# Reading the interface between a minibinder and a Rieske domain-containing protein

The target is a Rieske domain-containing protein from Streptomycetaceae, possibly one domain of the full protein.

Target sequence: MGSIGTARLLICNGGESALELTVEPWAETHQLLPKQTWVVVTHSPAADGSWSGTLRKNQPLQVDHRPESITVWVNGNCFHLSDADENVIDSADWHCPAQGAFS

Starting minibinder, 68 residues: SPPLPVRFELIPDPPRARVFISFGEHEGEFMMAYAADMSPAELEAEVRRTAEMVRHHLERKLREAAAQ

Predicted complex (target, then binder):
Amino acid sequence: MGSIGTARLLICNGGESALELTVEPWAETHQLLPKQTWVVVTHSPAADGSWSGTLRKNQPLQVDHRPESITVWVNGNCFHLSDADENVIDSADWHCPAQGAFS
Amino acid sequence: SPPLPVRFELIPDPPRARVFISFGEHEGEFMMAYAADMSPAELEAEVRRTAEMVRHHLERKLREAAAQ
Repeated sequence: MGSIGTARLLICNGGESALELTVEPWAETHQLLPKQTWVVVTHSPAADGSWSGTLRKNQPLQVDHRPESITVWVNGNCFHLSDADENVIDSADWHCPAQGAFS
Repeated sequence: SPPLPVRFELIPDPPRARVFISFGEHEGEFMMAYAADMSPAELEAEVRRTAEMVRHHLERKLREAAAQ
């Protein structure tokens, strides 16, 4: 048996204007201001650490970038969004297999 | 008992599903990606699972907003 997989994605707005950050499928939208760095974390839906059995096999995350927006597609059952200092911005943890792992 | 039908429509380029959900007296929608090689049954199961997850999340957000 494997262990729960964890995927982390750092997103930094190096530009001069706000970026709209959306986390799907939960449809959560936030504003990422210039020079802010945020972190998206999710965990594998399968207890053996695989991402199979979710959409977009073997990919924990997908990022779609447009000039004024970023969409992060998450293949896990949870998301945890924080800033660079680990302050929580938003989360969804209904069936998070690693609740408390980032305390 | 058999699960209730889920409502969704498939959108090409890129492949994604727009899923329609209701919870209490509210209605909402969300988007999810799907793998093109999923069978119809696998796709419906994943849509249903994701809808339960998103519904739970949106219900929590509504409760939090109402408590302000």

All structures and binding outcomes here are computed, not measured.

The binder meets the target with a helix and part of a sheet. On helix 1, M53 lies against target P25, W26, N77 and W94. T50 and V54 also touch target P25, while E52 and H56 touch target W94. Binder H57, R49 and R60 hydrogen-bond to target E28, N77 and the S91 backbone respectively, and binder K61 forms a salt bridge with target D90. From the sheet, F30 rests on target P25, and R16, M31 and A33 on target W73.

Each design makes substitutions in the working design, the best binder so far, and is compared with it.

## Design 1

Does Y34->W damage the interface with the target?

Prediction: No, binding likely holds. In a binder loop, Y34 has no stable target contact, and tryptophan only grazes target T54. The larger ring seems to find little to cover, and the working design is unchanged.

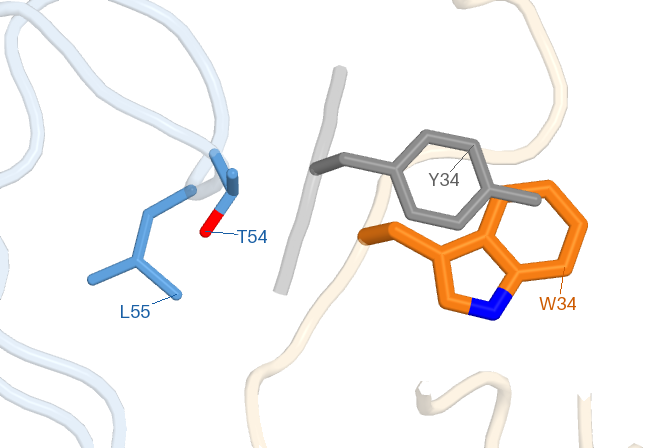
Y34->W beside target T54 and L55, with the old side chain gray, the new one orange and target residues blue. Dashes in these pictures mark polar contacts in a single prediction; the text counts only contacts that most of the models share.

## Design 2

Is M32->I/M53->Y/R60->Q an improvement on the working design?

Prediction: No, a large step backward. The variant cannot be placed reliably on the target, so its contacts are unknown. Binder M32 only brushes the target and R60 supplies a hydrogen bond, but M53 sits at the center of the helix interface. A rigid tyrosine may not fit where flexible methionine does, though any of the three could be responsible.

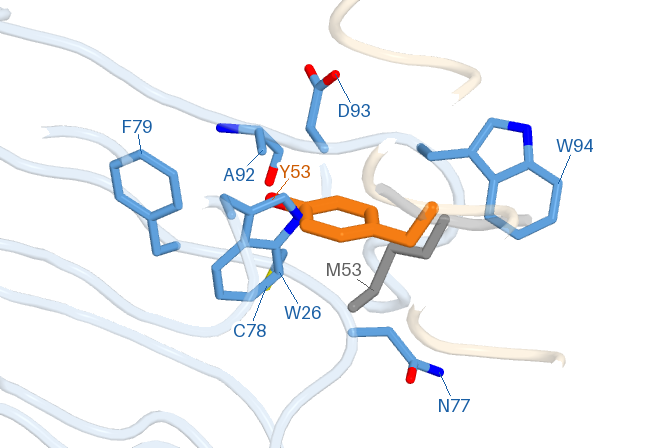
M53->Y laid onto the earlier pose, near target W26, N77 and W94.

## Design 3

How does A33->L compare with the working design?

Prediction: It probably outperforms it. On binder strand 3, alanine touches only target W73. Leucine keeps that contact, reaches target L55 and Q62, and makes a backbone hydrogen bond to target T54. The longer nonpolar side chain plausibly fills space that alanine leaves empty. A33->L is carried forward.

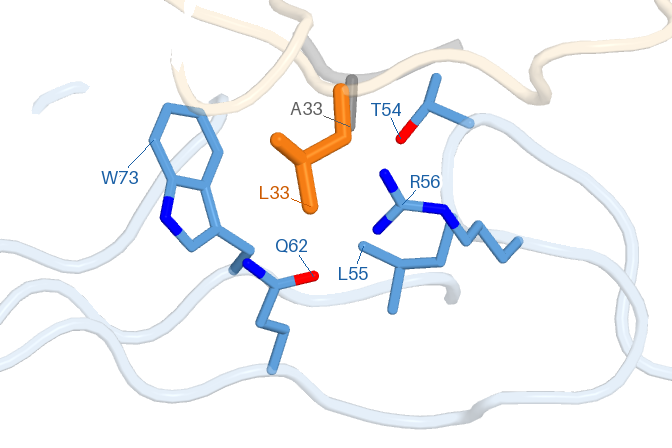
A33->L with target T54, L55, R56, Q62 and W73.

## Design 4

Does A35->P harm the interface?

Prediction: No, binding likely stays about the same. In the binder loop, A35 shares a backbone hydrogen bond with target T54. Proline, which has no amide hydrogen to donate, rests against T54 instead. The exchange appears even, and the working design keeps alanine.

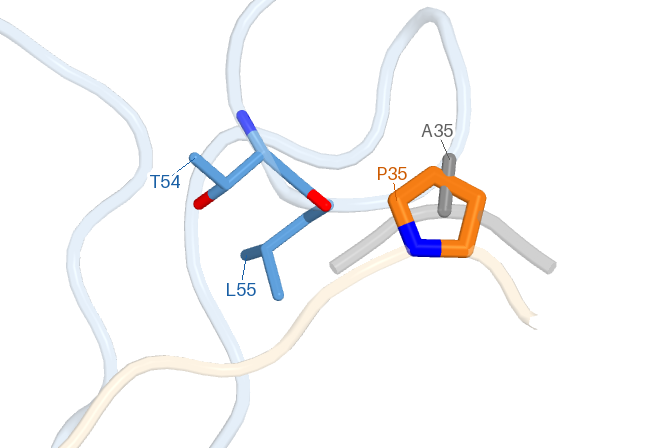
A35->P beside target T54 and L55.

## Design 5

Does R49->H/V54->A/K61->A improve on the working design?

Prediction: No, it falls far behind, with no dependable binding pose. All three helix side chains get shorter. That puts at risk the hydrogen bond from R49 to target N77, the packing of V54 on target P25, and the salt bridge from K61 to target D90, which alanine cannot make. Their separate costs are unknown.

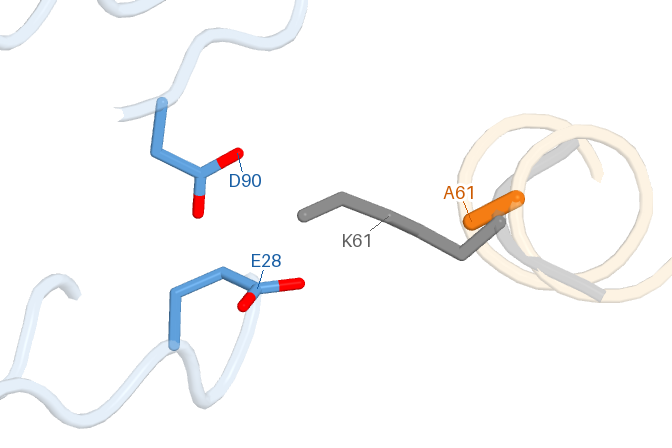
K61->A laid onto the earlier pose, near target E28 and D90.

## Design 6

How does Y34->N/R49->E/H57->R affect the binder?

Prediction: It probably underperforms the working design by a wide margin, and its placement is uncertain. Binder Y34 hardly touches the target, so suspicion falls more on the helix. Glutamate reverses the charge of R49, the partner of target N77. Arginine removes the H57 ring, which fits against target W26, E28 and A92.

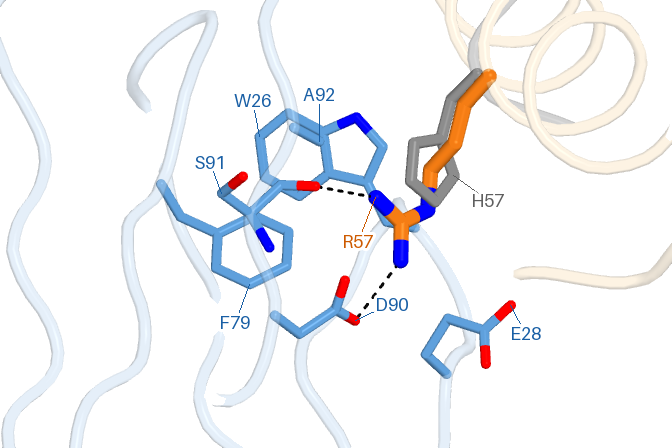
H57->R near target W26, E28, D90 and A92.

## Design 7

Does M32->T/L33->G/E46->Y damage the interface?

Prediction: Yes, binding likely suffers badly. Glycine gives up the contacts of L33 with target T54, Q62 and W73, and only skims L55. Nearby, binder M31 loses its packing on target E24 and W73 and its backbone hydrogen bond to E24. T32 remains marginal, while Y46 on the helix touches target L55 instead of T54. Glycine and lost packing may loosen strand 3, consistent with the predicted benefit of leucine at 33.

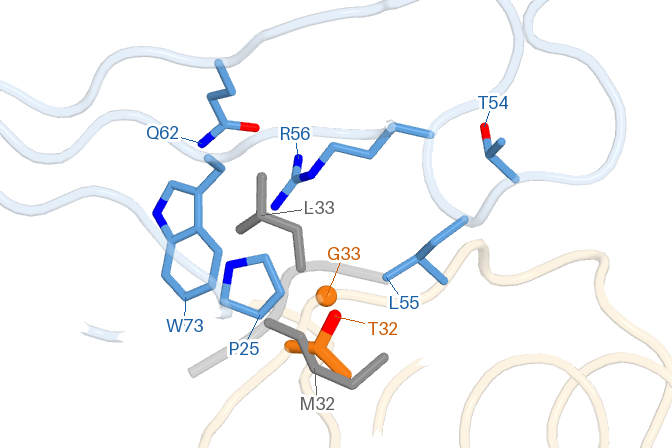
L33->G and M32->T near target P25, L55, Q62 and W73.

## Design 8

Is F30->K/H57->Y/R60->I a step up from the working design?

Prediction: No, a long step down, despite new polar contacts. Binder K30 forms a salt bridge with target E24 and a hydrogen bond to the P25 backbone. Y57 reaches target F79 and hydrogen-bonds to D90 instead of E28.

However, the F30 ring no longer covers target P25, and I60 makes no lasting contact. Binder R16 also leaves target W73, and M31 leaves target E24. The new bonds apparently cannot repay these losses.

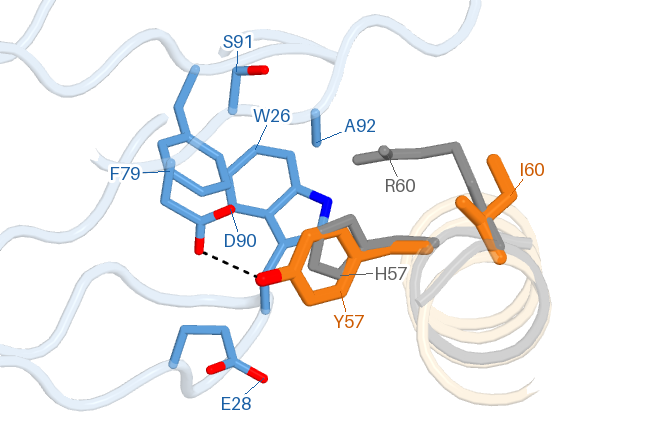
H57->Y and R60->I near target W26, E28, F79, D90 and S91.

## Design 9

How does F20->W/A35->P/E52->M measure up to the working design?

Prediction: It probably does better, and all three substitutions are carried forward. The contacts do not explain why. Position 20, on binder strand 2, stays clear of the target, and M52 touches target W94 less than glutamate does. P35 trades the backbone bond to target T54 for packing on L55. Since A35->P alone changes little, the gain presumably involves the other substitutions or the combination.

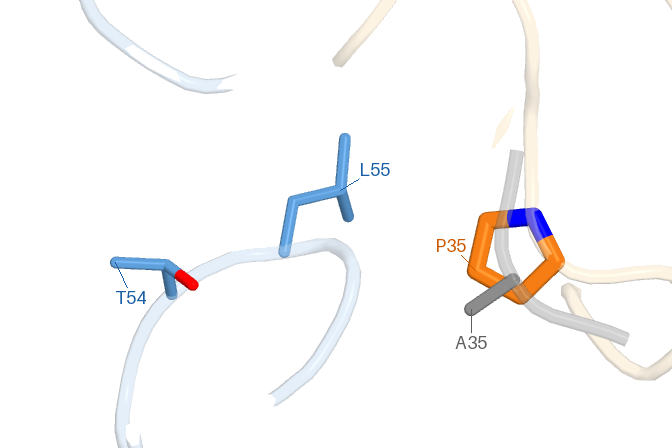
A35->P alongside target T54 and L55.

## Design 10

Does M32->V/P35->W/H56->L hurt the interface?

Prediction: Yes, binding likely suffers greatly. Locally, little seems lost: V32 still grazes target W73, W35 touches target T54 as well as L55, and L56 lies on target W94 as histidine does. Binder R16 does lose target W73, perhaps because the sheet shifts, but the contacts hardly account for so large a decline.

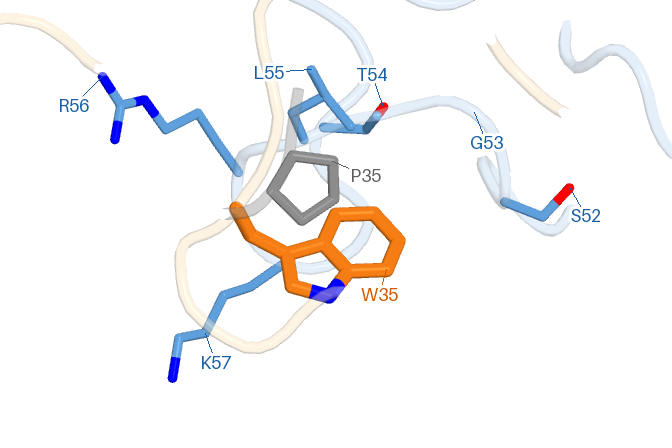
P35->W near target T54, L55 and R56.

## Design 11

Is M53->N/H57->R/R60->V better than the working design?

Prediction: No, it is far worse. Binder N53 hydrogen-bonds to target W26 and the N77 backbone and still touches W94, but no longer reaches P25. R57 gains salt bridges with target E28 and D90, while V60 loses the bond to target S91. Polar groups must shed water to pair up, so these new bonds may be poor compensation for methionine's nonpolar packing.

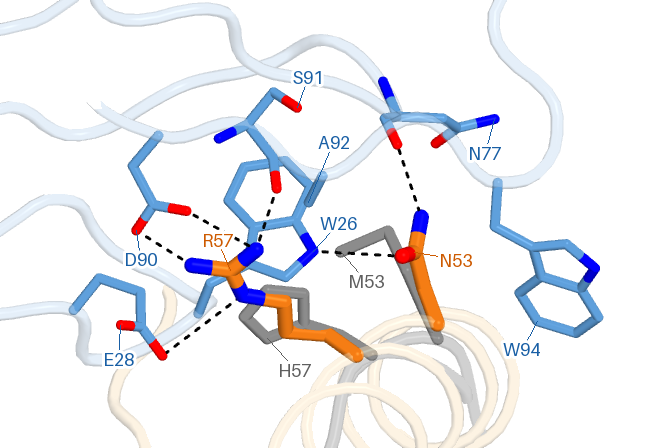
H57->R and M53->N among target W26, E28, N77, D90 and W94.

## Design 12

What does L10->V do to the binder?

Prediction: It probably leaves it far behind the working design, without a trustworthy pose. Position 10, on binder strand 1, has no regular target contact, so the interface offers no direct explanation. The shorter valine may disturb the binder's own packing, which holds sheet and helix in place.

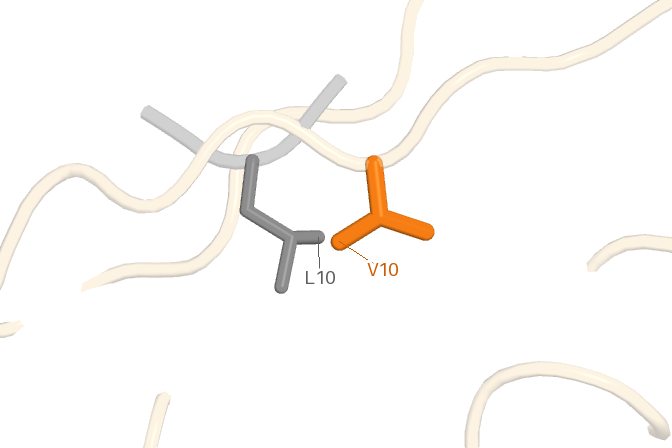
L10->V laid onto the earlier pose, with no target residue close enough to draw.

## Design 13

Does L33->T/R49->K/V54->L damage the interface?

Prediction: Yes, binding likely suffers severely, and no convincing pose emerges. Threonine is smaller and more polar than L33, which now lies against target R56, Q62 and W73. Lysine keeps the charge of R49 but may not reproduce its bond to target N77, and leucine at 54 could crowd target P25. Any of these might contribute.

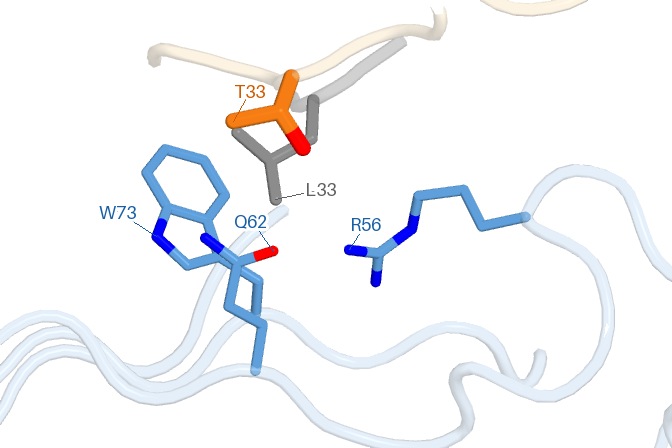
L33->T laid onto the earlier pose, near target R56, Q62 and W73.

## Design 14

Is M32->W/P35->M/V54->D an advance on the working design?

Prediction: No, a major setback, leaving the binder's position unresolved. Aspartate puts a charge where V54 meets the nonpolar ring of target P25, a plausible cost. The variant also adds bulk at binder position 32 and removes the proline resting on target L55, so the cause remains open.

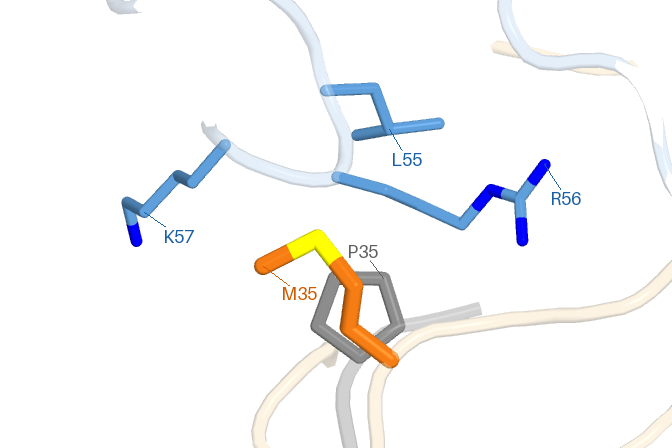
P35->M laid onto the earlier pose, near target L55, R56 and K57.

## Design 15

How does P5->R/A45->R/R60->K fare against the working design?

Prediction: It probably outperforms it, and all three substitutions are kept. Binder K60 replaces arginine's hydrogen bond to the target S91 backbone with a salt bridge to target D93. Positions 5, on strand 1, and 45, on the helix, stay off the interface. The salt bridge may help, as may extra positive charge near an acidic target, but neither effect is isolated.

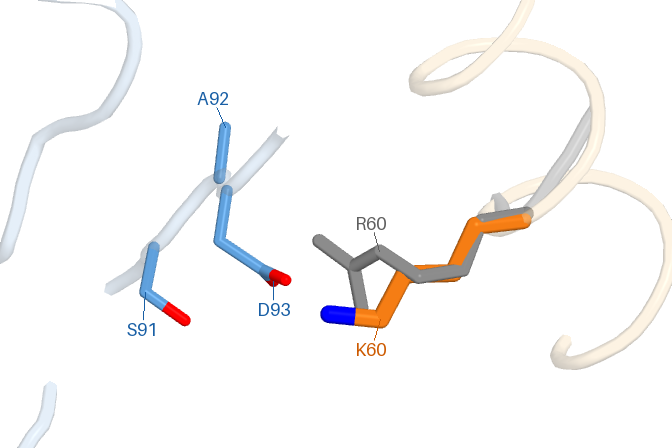
R60->K beside target S91, A92 and D93.

## Design 16

Does M31->I/T50->W/M53->Y disrupt the interface?

Prediction: Yes, binding likely suffers heavily, and the variant has no reliable pose. Binder T50 and M53 both meet target P25, where two large rings may not fit. Isoleucine also changes the shape of position 31, which lies on target E24 and W73. Tyrosine at 53 again accompanies a poor result, though never on its own.

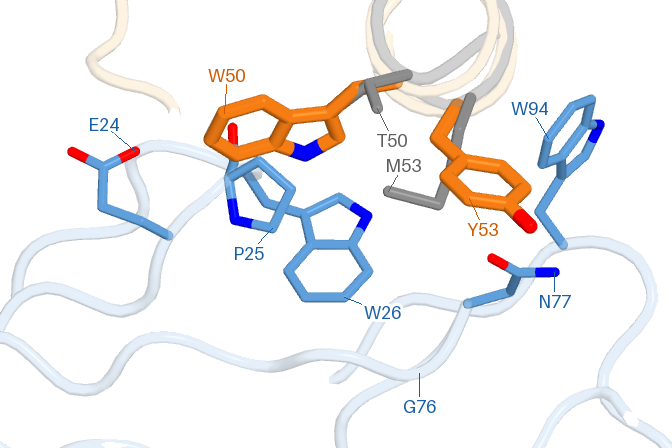
M53->Y and T50->W laid onto the earlier pose, near target P25, W26, N77 and W94.

## What this target wants

The best binder is design 15, which differs from the start by P5->R/F20->W/A33->L/A35->P/A45->R/E52->M/R60->K. It is predicted to be far better than the start, with a confidently modelled interface.

Final sequence: SPPLRVRFELIPDPPRARVWISFGEHEGEFMMLYPADMSPAELEREVRRTAMMVRHHLEKKLREAAAQ

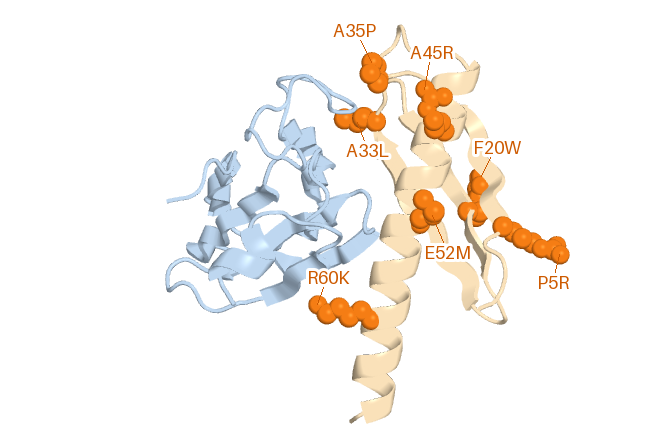
The final complex, with the target pale blue, the binder pale orange and side chains that differ from the start as orange spheres.

The predictions favor a closely fitted, largely nonpolar center: flexible M53 among target P25, W26, N77 and W94, with aromatic F30 and compact T50 and V54 around P25. Binder M52 and H56 flank target W94. On the sheet, they favor leucine at 33, the only substitution predicted to help on its own, joining R16 and M31 against target W73.

Around that center, the favored binder pairs H57 with target E28, R49 with target N77, and lysines 60 and 61 with target D93 and D90.

The predictions argue against shrinking L33, putting bulky or polar residues at 53 and 54, or trading packing for extra polar bonds, though these warnings come largely from combined substitutions. They also favor keeping L10, whose replacement alone is predicted to be very costly even though it lies away from the target.